The target is a DUF305 domain-containing protein. The site is a helical surface and an adjoining loop, engaged by the two helices of a 73-residue minibinder.

Target sequence: MAFSSRTIVLFTMLLTAAASPSWAQNSTSANPGTGSAGRNEQQFMVDNDLAMSDMTRAMLVKPTGDVDHDFAAMMIPHHQGAIDMARAELKYGHNEDLRRLAHNIIAQQQQEISIMRRATGEDSQASDKPLPPSGPKPDAANRPSAMNAMHMK

Starting binder sequence: SDEEIARLKRLIRIAKGELRDLQALYKRIQAMLAAADGEDREAIQEQLDKAEEKLKEVQKMIKQFTEELEEAL

Computed backbone of the complex, before any changes:
């Protein structure tokens, strides 16, 4: 029944495109160029959507049957996406509390990525112990970044 | 095996959804670029370039999963 098959495919595409795609629907800006605040919002949403796309694609991994490896393989790209969204806040956001939170998100989740990579053997140093907690490292705080310098001070 | 075939079919379906979403994002960035002036154009062009790279990555993933599925069938 060729009519039936074509109708089902078209109906499915219409539903997914119109109803509620995973992350793209939040970025249906209809008002481009409503001033610099509007442009900042549009670009922020694009960076957000790019981060969501990276997370979705990176989490398309085949299960290995090892829960710890599968956990890290999914959680590392999830953390990277949160870092990318926090970076978008730093680029376009103006709220000082949220910008400070974004800096903390980046620093903490970068360390958690390192922990997960070491725990699963990606860095070739197997350990029975978790990595020692290390807050923002002084070396990272010493980078010539006005934001990092102000935040650490 | 039936489990591997089901897994590959699920991965392909999800990756094709991601391709559709990236294509919609690419078109949205193109519209932003057409409306942009001055310095905003360079930043928006960089975002467009990133979206294009991600489109190529997901297309490659779909090809690889599809070839793997055909071998499993």
């Amino acid at each position: 029944m060729a009519f039936s098959s074509r109708t089902i495919v078209l109906f499915t595409m219409l539903l997914t495109a119109a109803a509620s795609p995973s992350w793209a629907q939040n970025s249906t800006s209809a008002n481009p160029g409503t001033g610099s605040a509007g442009r900042n919002e549009q670009q922020f949403m694009v960076d957000n959507d790019l981060a969501m796309s990276d997370m979705t694609r990176a989490m398309l991994v085949k299960p290995t049957g090892d829960v710890d490896h599968d956990f890290a393989a999914m959680m590392i790209p999830h953390h990277q996406g949160a870092i990318d969204m926090a970076r978008a806040e730093l680029k376009y956001g103006h709220n000082e509390d949220l910008r400070r939170l974004a800096h903390n998100i980046i620093a903490q989740q970068q360390q958690e990525i390192s922990i997960m990579r070491r725990a699963t053997g990606e860095d070739s140093q197997a350990s029975d112990k978790p990595l020692p907690p290390s807050g923002p490292k002084p070396d990272a705080a010493n980078r010539p970044s006005a934001m990092n310098a102000m935040h650490m001070k | 095996s039936d489990e591997e075939i089901a897994r590959l079919k699920r991965l392909i379906r999800i990756a094709k959804g991601e391709l559709r979403d990236l294509q919609a994002l690419y078109k949205r960035i193109q519209a932003m670029l057409a409306a942009a002036d001055g310095e905003d154009r360079e930043a928006i062009q960089e975002q467009l370039d990133k979206a294009e790279e991600k489109l190529k990555e997901v297309q490659k993933m779909i090809k690889q999963f599809t070839e793997e599925l055909e071998e499993a069938l």

On the target, the site follows a helix from Arg39 to Arg57, where nonpolar Val46 and Leu50 lie among polar residues including Asp47, Asp49, Ser53 and Asp54. It continues into a loop from Leu60 to Pro63, with Tyr92 nearby in another helical segment. All structures are predicted, and the binding outcomes are computed from their interfaces rather than measured. Each round applies mutations to the baseline, the best binder design so far, and is compared with it.

In round 1, Asp40Glu + Gln47Leu gives a poorer predicted binder. Both positions are on binder helix 2, and Glu40 preserves the salt bridge to target Arg39. Gln47 hydrogen-bonds to target Asp47 and the backbone of target Gln43, whereas leucine only rests against target Gln43 and Val46, and the binder shifts. The lost hydrogen bonds are the likelier cause, although the pair does not isolate them.

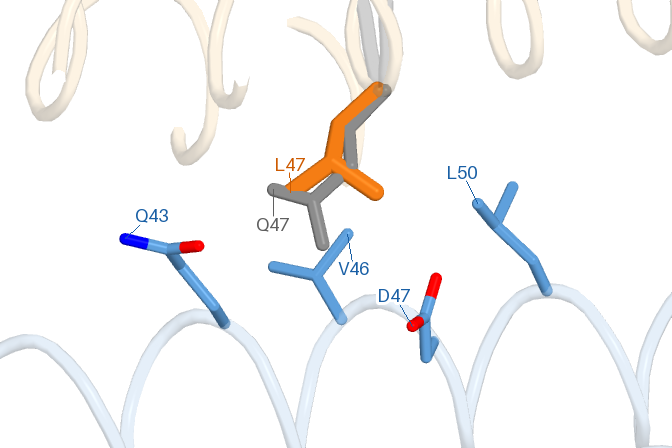
Gln47Leu near target Gln43, Val46, Asp47 and Leu50, with the old side chain in gray, the new one in orange and target residues in blue. Each close-up shows one of several predicted models, with close polar atoms joined by dashes; the text goes by what most predictions agree on, which may be fewer bonds.

Round 2 introduces Arg7Phe + Arg20Asn and yields a comparable predicted binder, so the baseline stands. On helix 1, phenylalanine keeps the contacts of Arg7 with target Lys62 and Pro63 and adds target Val61. Arg20 only grazes target Thr16, and asparagine finds no lasting partner. Covering more of the target loop brings no evident benefit here.

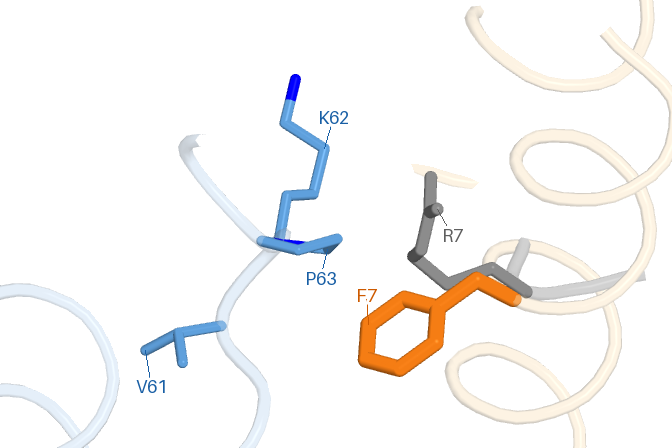
Arg7Phe beside target Val61, Lys62 and Pro63.

Leu25Pro + Ala43Lys, in round 3, is a far poorer predicted binder. Leu25 on helix 1 normally nestles against target Trp23, Val46, Asp49 and Leu50, while Ala43 on helix 2 just brushes target Gln43. The variant cannot be placed reliably on the target, so its contacts are unknown. Proline lacks a backbone amide hydrogen and may disrupt the helix at a central contact, though the lysine could also contribute.

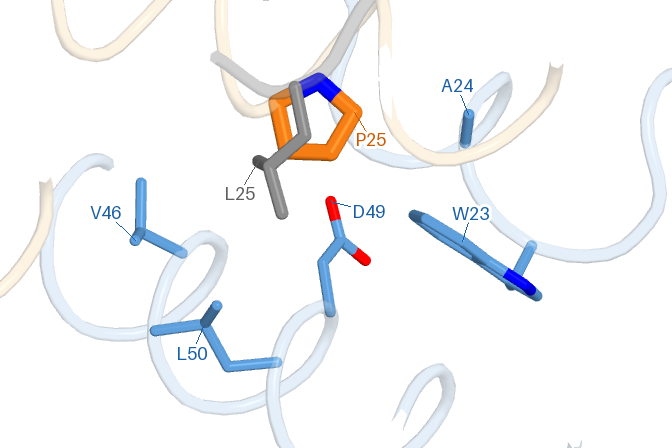
Leu25Pro overlaid on the earlier pose, with target Trp23, Val46, Asp49 and Leu50.

Round 4 tests Arg28Ala + Ala43Met, a poorer predicted binder. Truncating Arg28 on helix 1 removes a salt bridge to target Asp49 and a hydrogen bond to target Ser27. Met43 reaches target Tyr92, the pose changes, and binder Asp21 loses contact with target Trp23. Either the missing polar contacts or the added bulk at binder position 43 could be responsible.

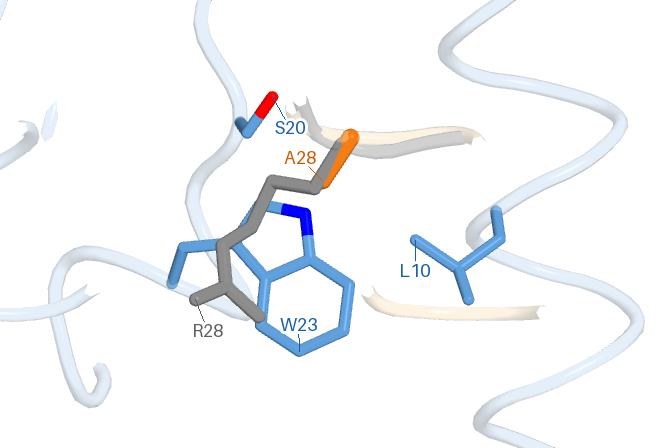
Arg28Ala with target Leu10, Ser20 and Trp23.

With Asp21Leu + Ala43Tyr, round 5 produces a far poorer predicted binder. Asp21 on helix 1 lies against target Trp23 and Ala24, but leucine makes no stable contact. Tyr43 gains hydrogen bonds to target Asp47, Lys91 and Tyr92, yet the binder moves: its Ile44 parts from target Gln43, its Gln47 loses the backbone hydrogen bond there, and its Lys50 leaves target Leu50. A large side chain may thus make new bonds at the expense of its neighbours, although the effect of Leu21 cannot be separated.

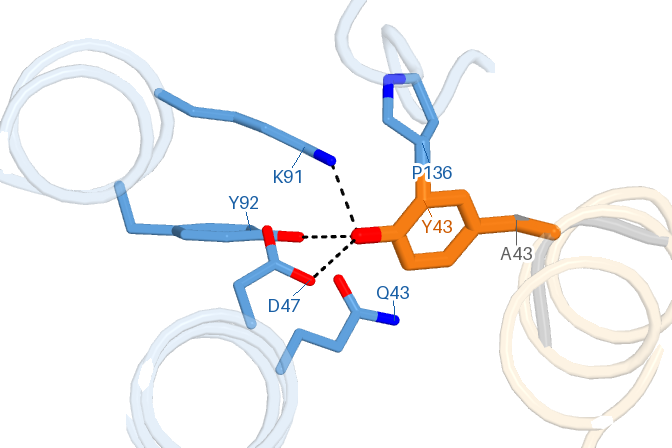
Ala43Tyr among target Gln43, Asp47, Lys91 and Tyr92.

In round 6, Glu18Asp + Lys54Ser gives a better predicted binder and becomes the baseline. Glu18 on helix 1 hydrogen-bonds to target Trp23 and Ser53 and touches target Thr56. The shorter aspartate keeps the Ser53 bond and forms a salt bridge with target Arg57. On helix 2, Lys54 pairs with target Asp54 but holds its positive charge close to target Arg57, whereas neutral serine hydrogen-bonds to both. Together the mutations plausibly suit that arginine by supplying an opposite charge and removing a like one, though neither can be credited alone.

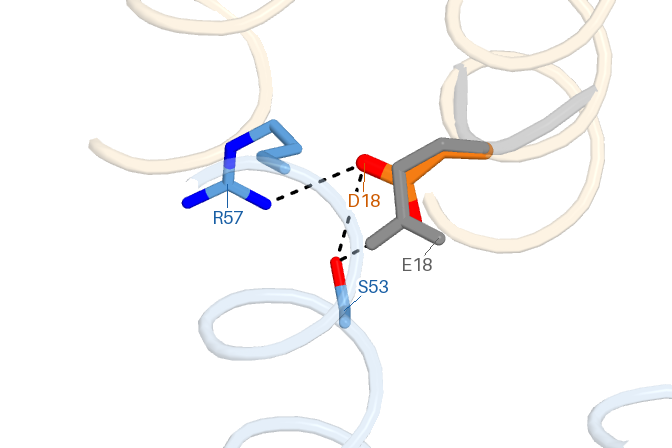
Glu18Asp beside target Ser53 and Arg57.

Gln47Asn + Glu57Ile, in round 7, is a comparable predicted binder and is not retained. Asn47 loses the bond to the target Gln43 backbone but still hydrogen-bonds to target Asp47, suggesting that a shorter amide can serve. On helix 2, Ile57 exchanges a salt bridge with target Arg57 for nonpolar contact with it. It also removes a negative charge near target Asp54, which may offset the loss.

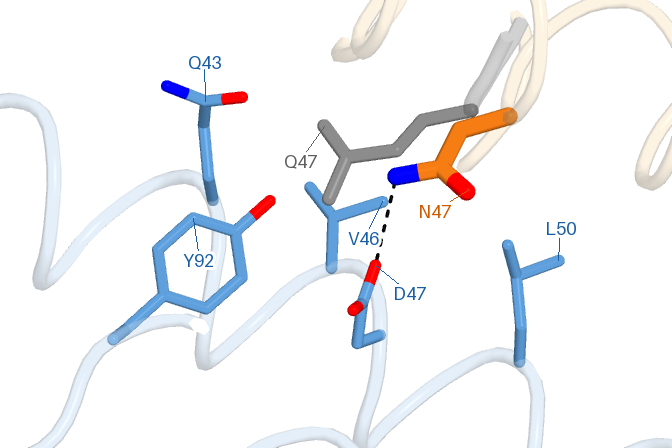
Gln47Asn with target Gln43, Val46, Asp47 and Leu50.

Round 8 brings Leu25Ile + Ser54Gln, neither a better nor a poorer predicted binder, and the baseline stays. Isoleucine gives up target Val46 but remains against target Asp49 and Leu50. Gln54 hydrogen-bonds to target Ser53, Arg57 and the Leu50 backbone, in place of serine's bonds to target Asp54 and Arg57. Each mutation preserves the character of its position, one hydrophobic and one neutral and polar, which probably explains the tolerance.

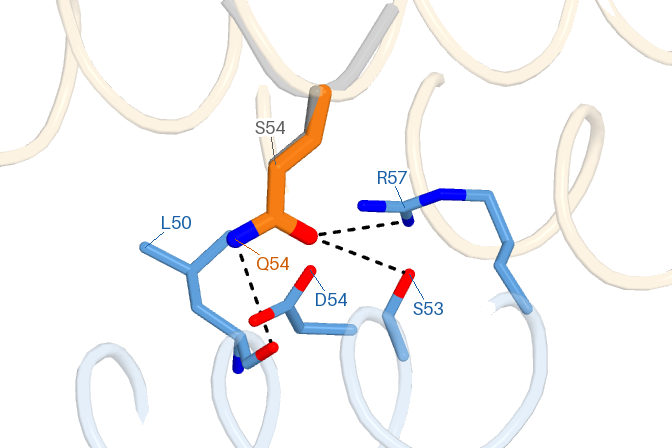
Ser54Gln near target Leu50, Ser53, Asp54 and Arg57.

In round 9, Asp40Glu + Glu57Leu makes a similar predicted binder and is set aside. Either acid at binder position 40 pairs with target Arg39, which strengthens the suspicion that Gln47Leu causes the decline in round 1. Leu57, like isoleucine before it, lies along target Arg57 in place of the salt bridge.

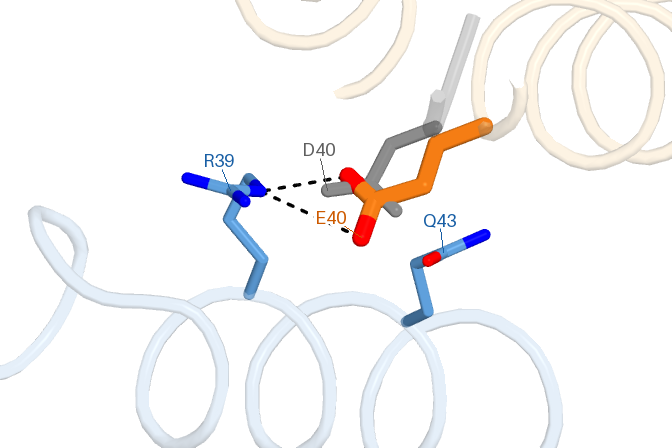
Asp40Glu beside target Arg39 and Gln43.

Asp18Glu + Leu25Thr, in round 10, is a poorer predicted binder. The restored glutamate touches only target Thr56, forfeiting the hydrogen bond to target Ser53 and the salt bridge to target Arg57. Binder Ser54 also loses its bond to that arginine. Threonine, smaller and more polar than leucine, leaves target Val46 and scarcely reaches target Asp49 and Leu50. The polar network and the hydrophobic contact erode together, so both may contribute.

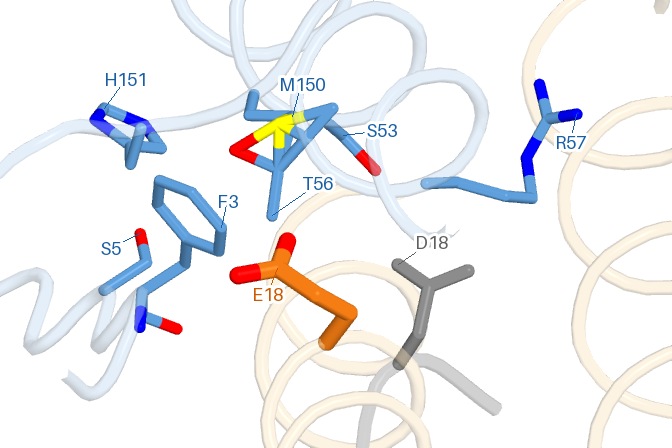
Asp18Glu with target residues including Ser53, Thr56 and Arg57.

Round 11 tests Asp21Tyr + Glu57Gln, a comparable predicted binder that is not carried forward. Asp21 has no consistent partner in this baseline, while tyrosine hydrogen-bonds to target Asp49 and touches target Ser53. Gln57 replaces the salt bridge to target Arg57 with a hydrogen bond. The added contacts do not translate into a net gain.

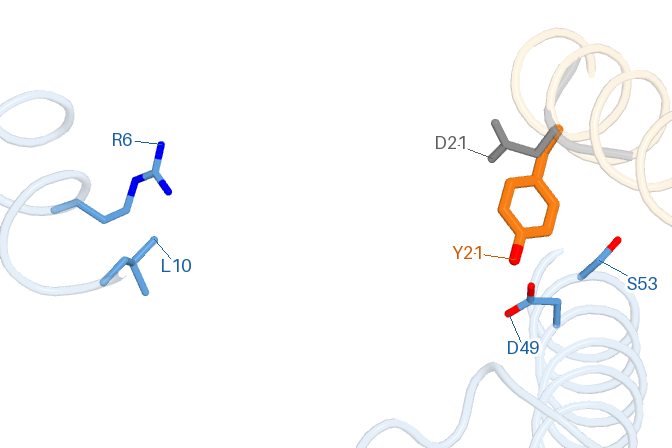
Asp21Tyr near target Arg6, Leu10, Asp49 and Ser53.

With Glu57Gln + Glu68Trp, round 12 yields an essentially equivalent predicted binder, leaving the baseline in place. Gln57 again hydrogen-bonds to target Arg57. Near the end of helix 2, tryptophan removes the salt bridge from Glu68 to target Lys62 and makes no lasting contact of its own. That peripheral charge pair appears dispensable.

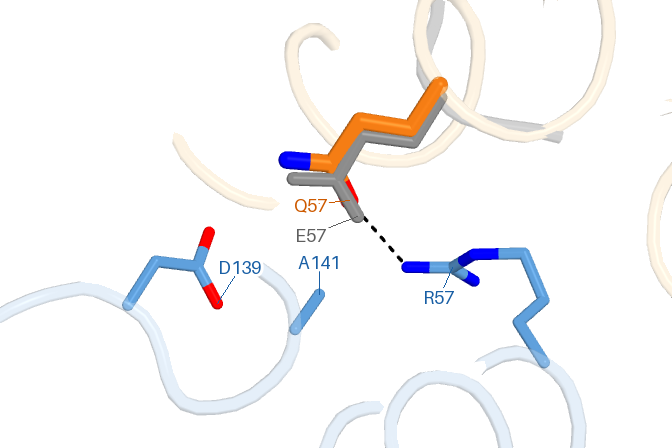
Glu57Gln with target Arg57, Asp139 and Ala141.

Round 13 introduces Arg7Thr + Ala36Ser, a better predicted binder that becomes the baseline. Arg7 rests on target Pro63, which threonine only skims, and neither alanine nor serine at position 36, in the binder's loop, holds a target contact. Elsewhere, binder Glu57 no longer sits close to the like charge of target Asp54. That may help, but the contacts do not clearly explain the gain or assign it to either mutation.

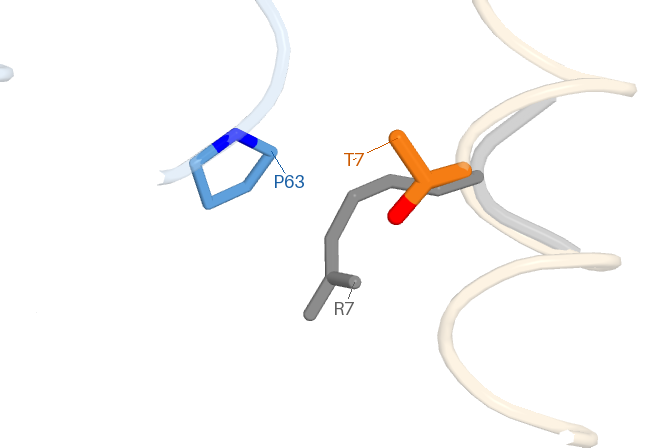
Arg7Thr beside target Pro63.

In round 14, Leu22His + Gln47Val gives a far poorer predicted binder. His22 on helix 1 touches target Ser53 as leucine does, but the pose changes and binder Asp18 loses both its hydrogen bond to that serine and its salt bridge to target Arg57. Val47 keeps contact with target Val46, but its side chain cannot hydrogen-bond to target Gln43 or Asp47. Losing polar anchors on both helices may account for the large decline, despite new contacts with the target loop.

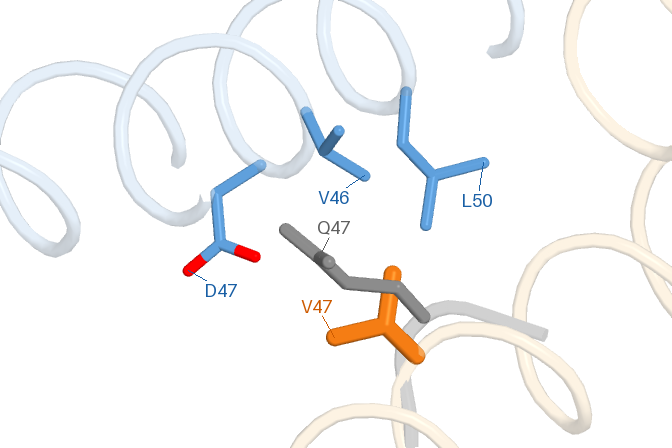
Gln47Val near target Val46, Asp47 and Leu50.

Leu22Gly + Phe65Tyr, in round 15, is a poorer predicted binder. Glycine, which tends to destabilize helices, abandons the contact with target Ser53, and binder Asp18 again loses its salt bridge. On helix 2, Phe65 only grazes target Leu60, whereas tyrosine hydrogen-bonds to its backbone and touches target Lys62. Since both replacements of Leu22 coincide with the same broken salt bridge, this leucine may help hold Asp18 in position.

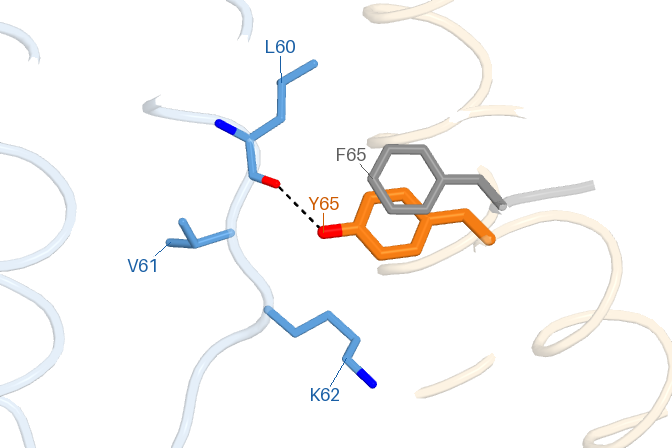
Phe65Tyr beside target Leu60, Val61 and Lys62.

Round 16 tests Arg28Ile + Ser54Tyr, a comparable predicted binder that is not adopted. Ile28 loses the salt bridge to target Asp49. Tyr54 trades serine's hydrogen bonds for packing against target Leu50, Asp54 and Arg57. Either the new packing compensates or Arg28 matters little, the latter pointing to Ala43Met as the liability in round 4.

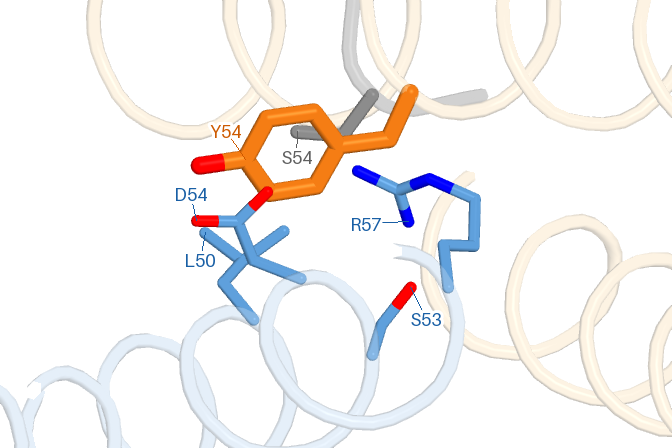
Ser54Tyr with target Leu50, Ser53, Asp54 and Arg57.

The best design overall is that of round 13, carrying Arg7Thr + Glu18Asp + Ala36Ser + Lys54Ser. It is a far better predicted binder than the starting design, and its interface is modelled with confidence.

Final binder sequence: SDEEIATLKRLIRIAKGDLRDLQALYKRIQAMLAASDGEDREAIQEQLDKAEESLKEVQKMIKQFTEELEEAL

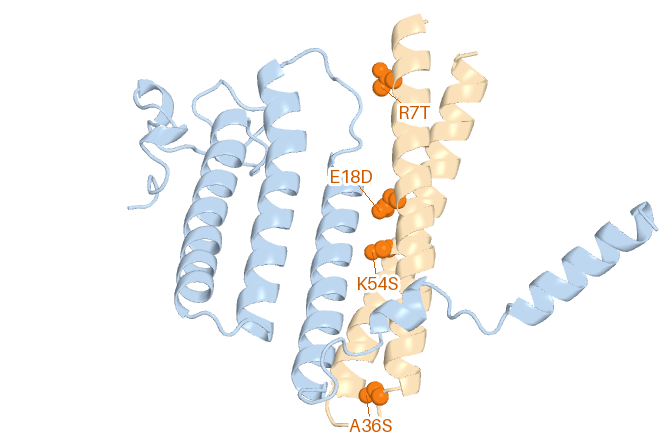
The whole final complex, with the target in pale blue, the binder in pale orange and side chains that differ from the start as orange spheres.

The predictions favor a binder that lays hydrophobic side chains along the target helix and secures them with well-placed polar contacts. Binder Leu25, Ile29 and Met32 cover the area around target Val46, and position 25 accepts isoleucine, while variants with threonine or proline fare worse. Binder Leu11, Ile14 and Met61 gather around target Leu60, though no round tests them.

Around target Ser53 and Arg57, the favored binder has a short acid, Asp18, with Leu22 beside it and an uncharged residue at position 54, where serine, glutamine and tyrosine all serve. Binder position 47 appears to need an amide that can hydrogen-bond to target Asp47. Binder Thr7 and Ser36 are favored as a pair, for unclear reasons. There is more freedom at binder position 40, which takes either acid, and at positions 57 and 68, whose salt bridges appear replaceable.

The predictions argue against a positive charge at binder position 54, aliphatic residues at 47, and histidine or glycine at 22. Enlarging binder Ala43 also accompanies a poorer predicted binder every time. Because all mutations come in pairs, each of these single-position preferences remains an inference.